Scientist: The target is a YbaK/aminoacyl-tRNA synthetase-associated domain-containing protein from Vibrio.

Its sequence: MSKNNPLVAILDRHQIPYTLHSQSYSTRTIEETAQARGISADSMLKCVLMRDLDDQLYLACTRGTKRVIPQAVRSHFDCRRVTCVAPTDVESRCGYALGTVNPVLLPTSVFRVFDHHIALAESITISSGNPLLGIGIKYADLIELCRLLGHPVLVSSVR

The starting minibinder, 88 residues long: MSFILTTGNFYILFRKSGSLVAFDKKTGKKILSNAKDPEFAKKVLEFMKKHGREKLARAFEKALKEGLKKGLSQEEIAELQKKELEKQ

What is the site like?

Colleague: The target offers acidic D52, D54, D55 and D78 beside a largely nonpolar patch of F77, F111, P152 and L154. All structures and binding changes here are computer predictions, not laboratory measurements.

Scientist: Does I4F with K16D raise, lower or preserve binding?

Colleague: It sharply lowers predicted binding, so the starting design remains the running best. Binder I4, on the first strand, rests against target Q56, S109, F111 and P152, while loop residue K16 pairs with target D55. The mutant has no reliable placement. Phenylalanine may be too bulky, or aspartate may repel the acidic surface.

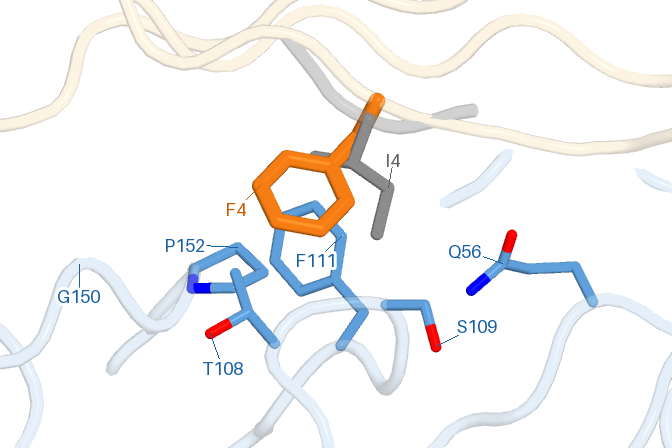
I4F near target Q56, S109, F111 and P152, with the old side chain gray, the new one orange and target residues blue. Throughout, dashed lines are the polar contacts of just the one model drawn; the text counts only contacts that most of the models share.

Scientist: Suppose R15W and K16I are introduced. What happens?

Colleague: Binding would likely weaken greatly. Binder R15, on the second strand, forms a salt bridge with target D52 and hydrogen bonds to target Y58 and the F77 backbone. No trustworthy complex emerges, plausibly because two positive charges facing the target's aspartates disappear together.

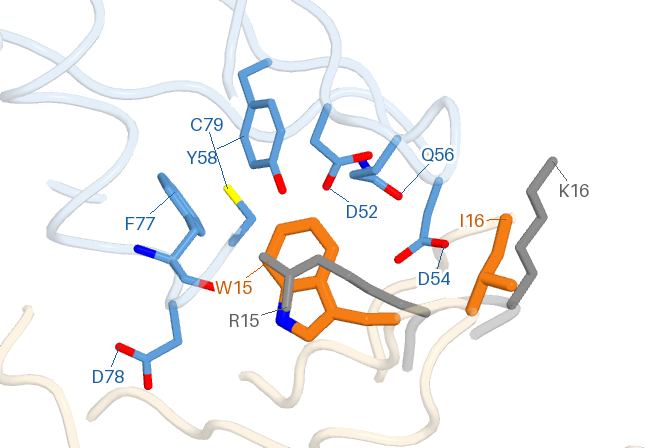
R15W and K16I overlaid on the earlier pose, near target D52, D54, Y58 and F77.

Scientist: Does the G28Y mutant gain or lose affinity?

Colleague: It is predicted to lose a great deal. This binder loop glycine only grazes target L154, yet with tyrosine the docking becomes uncertain. The loop may need glycine's small size or backbone freedom.

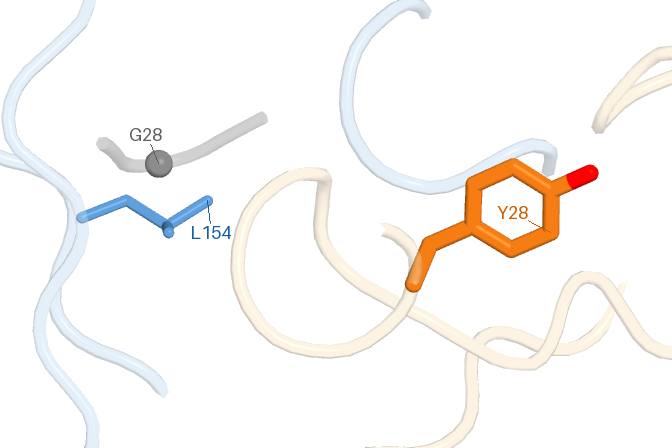
G28Y overlaid on the earlier pose, beside target L154.

Scientist: Does F23P with K30R make the binder stick better?

Colleague: No, modelled binding is far worse. Binder F23, on the third strand, nestles among target H76, F77, F111 and L154, and loop residue K30 engages target D78 and the S75 backbone. The mutant cannot be placed reliably. Proline removes the ring and may disrupt the strand, although arginine could contribute too.

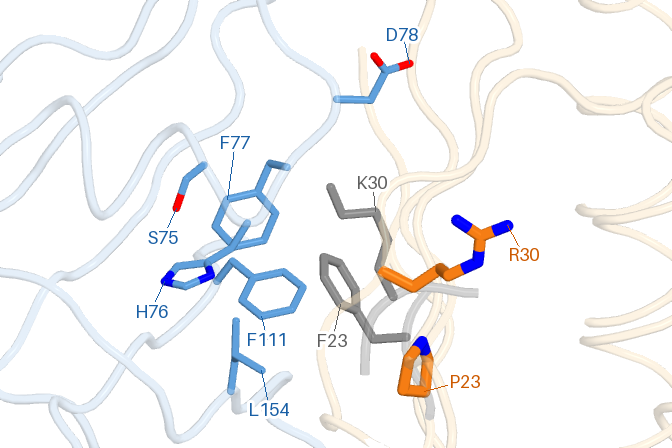
F23P and K30R near target S75, H76, F77, D78, F111 and L154.

Scientist: Is binding raised, lowered or preserved by N34I?

Colleague: Raised, in the prediction, and this mutant becomes the running best. Neither side chain at this fourth-strand position steadily touches the target. However, binder V21 now packs against target D78, and binder S33 hydrogen bonds to it. Isoleucine favors strands and may help position these residues.

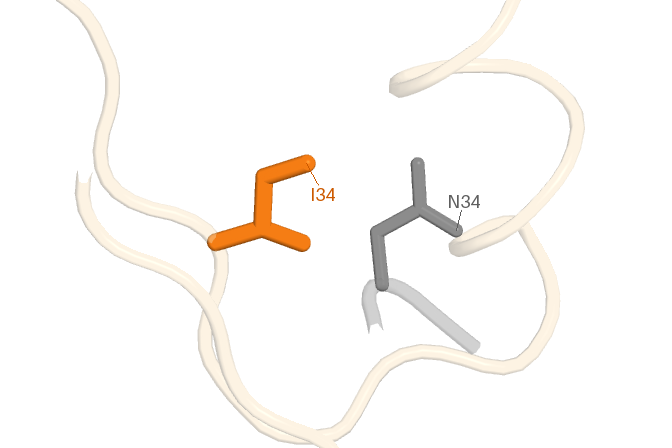
N34I, with the old binder overlaid on the new pose and no target residue nearby.

Scientist: What would happen if A78Q were added?

Colleague: Binding would probably weaken greatly. Binder position 78, in the third helix, has no lasting target contact either way. Binder V21 loses its packing against target D78, but that hardly explains so large a drop.

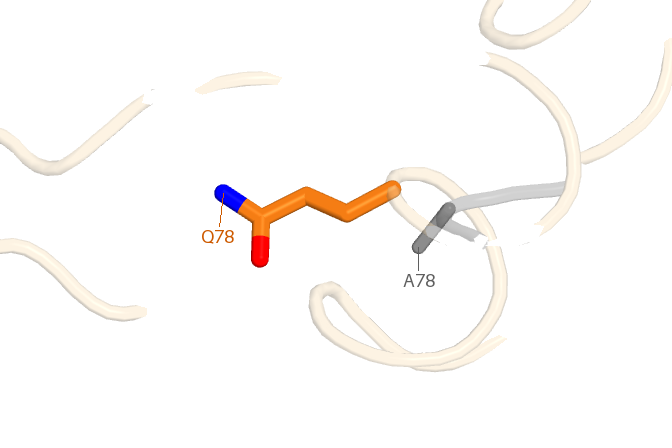
A78Q, with the old binder overlaid on the new pose and no target residue nearby.

Scientist: Is affinity gained or lost with Y11F and R15Y?

Colleague: Much of the predicted affinity is lost. On the binder's second strand, F11 still touches target F111 and P152 but lacks tyrosine's hydrogen bond to the target V153 backbone. Binder Y15 reaches target D78 but gives up arginine's salt bridges, here to target D52 and D54. Either polar loss could matter.

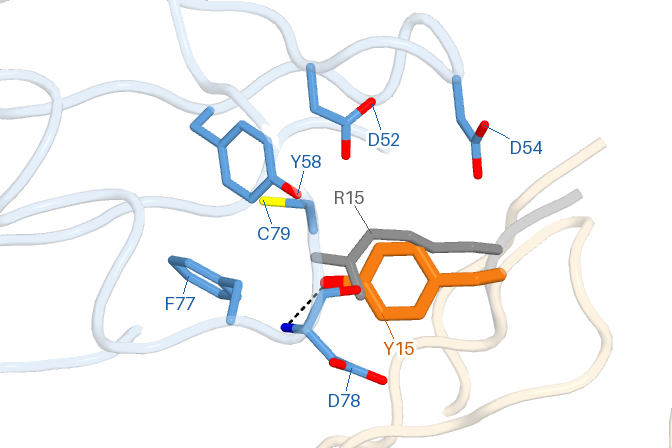
R15Y among target D52, D54, Y58, F77 and D78.

Scientist: Do S17G and K25I improve the grip?

Colleague: No, computed binding is worse. Binder loop residue S17 hydrogen bonds to target D54 through both side chain and backbone, and glycine keeps neither bond. Binder position 25, also in a loop, just brushes target R147 before and after. That makes the serine the likelier cause, though it is not isolated.

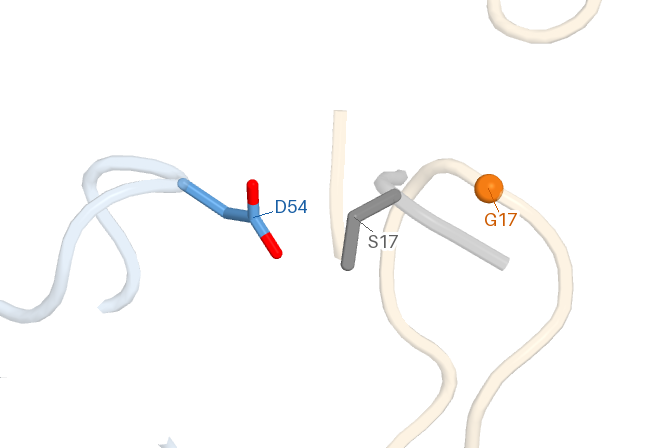
S17G beside target D54.

Scientist: Does A41K raise, lower or preserve binding?

Colleague: It lowers predicted binding. Neither residue at this position in the binder's first helix steadily meets the target, so the contacts offer no explanation.

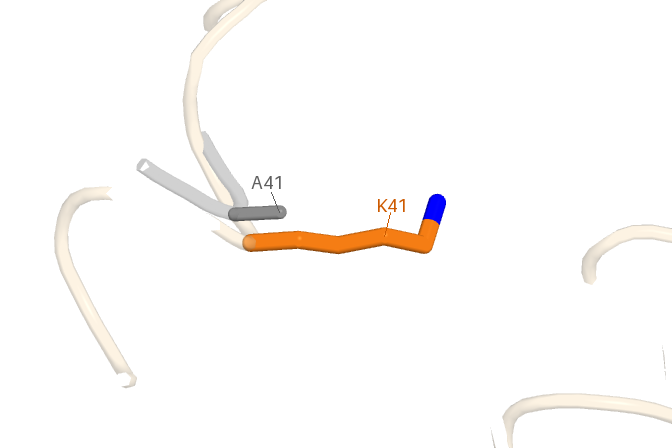
A41K, with no target residue close enough to draw.

Scientist: Suppose S2N and H51K go in together. What follows?

Colleague: Binding would likely improve, and both join N34I in the running best. Binder loop residue N2 keeps serine's hydrogen bond to the target D54 backbone and adds packing against target Q56, which binder I4 relinquishes. Position 51, in the first helix, makes no steady contact. Asparagine's longer reach may help, but neither substitution can claim the credit alone.

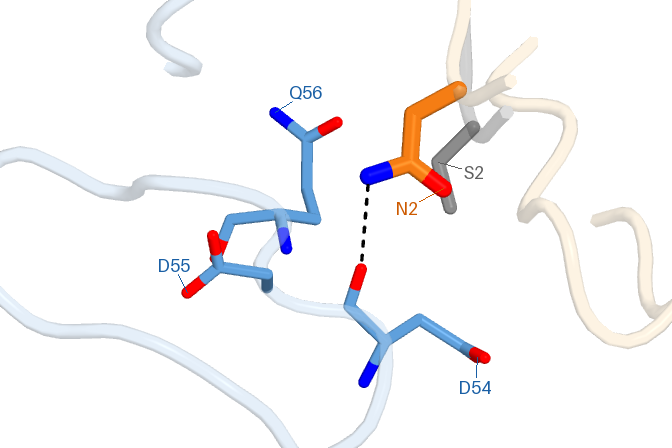
S2N beside target D54, D55 and Q56.

Scientist: Against that running best, does I4N with K30F gain or lose affinity?

Colleague: It is expected to lose heavily, and no dependable pose remains. Asparagine puts a polar group where binder I4 meets target F111 and P152, while phenylalanine cannot reproduce binder K30's salt bridge to target D78. Either mismatch might be responsible.

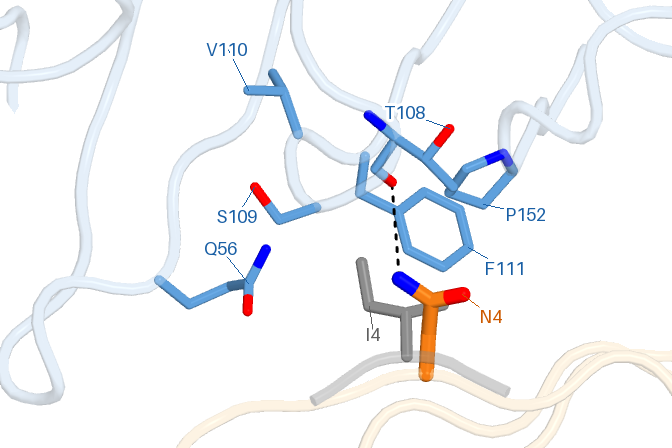
I4N near target S109, F111 and P152.

Scientist: Does the binder hold on better with N2E and V21I?

Colleague: No, predicted binding is much worse. Binder E2 still touches target Q56 but loses the hydrogen bond to the target D54 backbone. On the third strand, I21 keeps valine's contact with target D78 and adds target F77. A negative charge near the aspartates may be costly, though crowding by isoleucine is also possible.

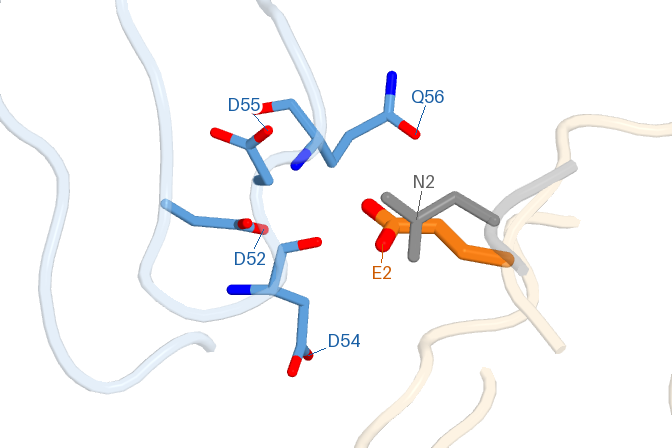
N2E near target D52, D54, D55 and Q56.

Scientist: Do K36L and Q81M raise, lower or preserve binding?

Colleague: They raise modelled binding, and both enter the running best. Neither the binder's loop position 36 nor its third-helix position 81 contacts the target steadily, before or after. Binder R15 nevertheless picks up a salt bridge to target D54 and a hydrogen bond to the target D78 backbone, suggesting an indirect effect.

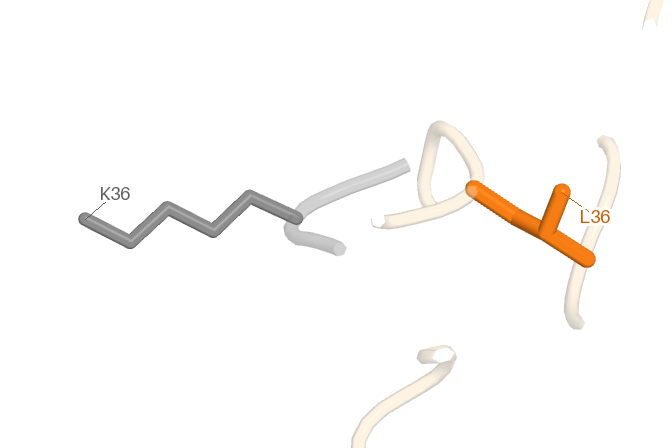
K36L, with the old binder overlaid on the new pose and no target residue nearby.

Scientist: What if S17L and F23Y were introduced?

Colleague: Binding would probably fall steeply. Binder L17 loses both hydrogen bonds to target D54, as glycine does. Binder Y23 retains the ring's packing and adds a hydrogen bond to the target H76 backbone. Suspicion again falls on losing serine, although accommodating the new hydroxyl could also carry a cost.

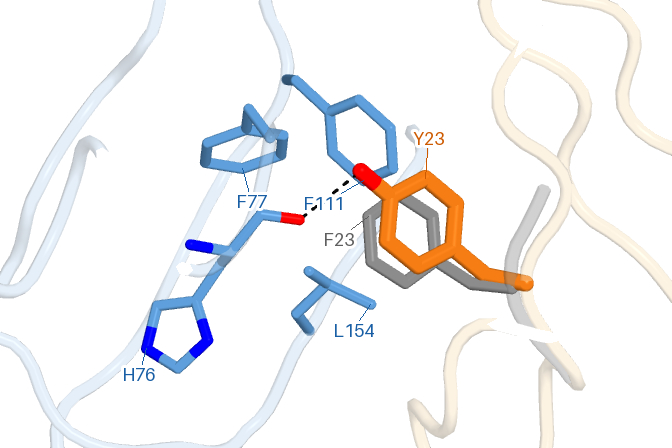
F23Y among target H76, F77, F111 and L154.

Scientist: Does the S33D mutant gain or lose affinity?

Colleague: It loses predicted affinity. Binder S33, on the fourth strand, hydrogen bonds to target D78, whereas aspartate sets a like charge beside it. Repulsion may explain why binder R15 also loses bonds to target D54 and D78, and binder K30 its packing against the latter.

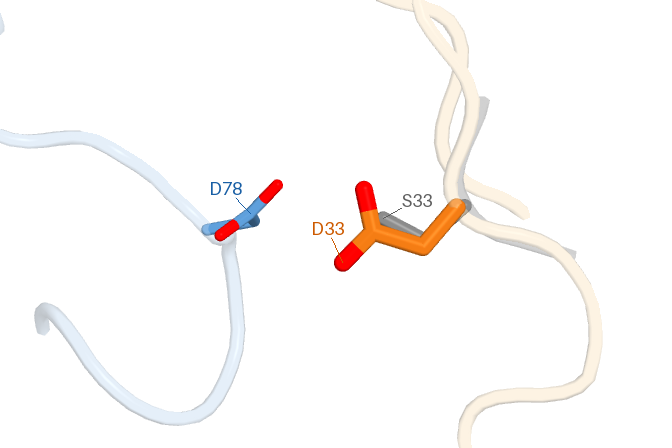
S33D beside target D78.

Scientist: Do K29E and L32I make it stick better?

Colleague: No, computed binding stays roughly level, and the running best is kept. Binder positions 29, in a loop, and 32, on the fourth strand, lack steady target contacts in either form. Binder R15 loses its bonds to target D54 and D78 here too, so those two may not be decisive.

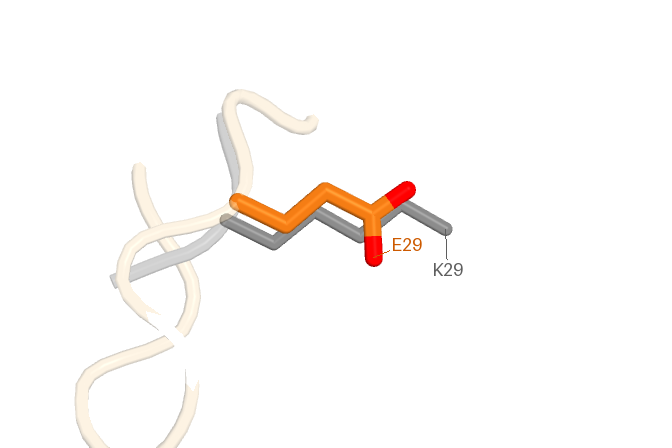
K29E, with no target residue close enough to draw.

Scientist: Which design is best overall?

Colleague: The one carrying S2N, N34I, K36L, H51K and Q81M. It is predicted to bind far better than the start, with a confidently modelled interface.

Its sequence: MNFILTTGNFYILFRKSGSLVAFDKKTGKKILSIALDPEFAKKVLEFMKKKGREKLARAFEKALKEGLKKGLSQEEIAELMKKELEKQ

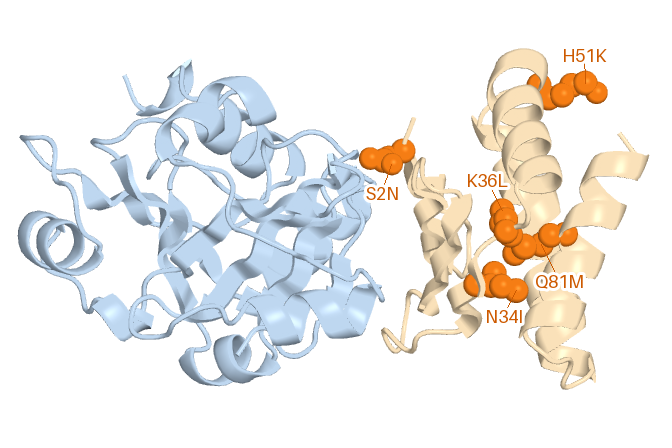
The final complex, with the target pale blue, the binder pale orange and side chains that differ from the start as orange spheres.

Scientist: What does this target want from a binder?

Colleague: The predictions favor nonpolar and aromatic strand residues: binder I4, Y11 and F23 around target F111, with binder L13 against target Q56 and Y58. For the acidic surface they favor positive charges and neutral hydrogen bonders: binder N2, R15, K16 and S17 around target D54, and binder K30 and S33 at target D78.

They disfavor acidic side chains facing those aspartates, aromatic replacements for binder R15, tyrosine at binder G28, and probably proline in the contacting strand or loss of binder S17, although much of this rests on paired substitutions. Positions without target contacts matter too, shifting predicted binding in both directions.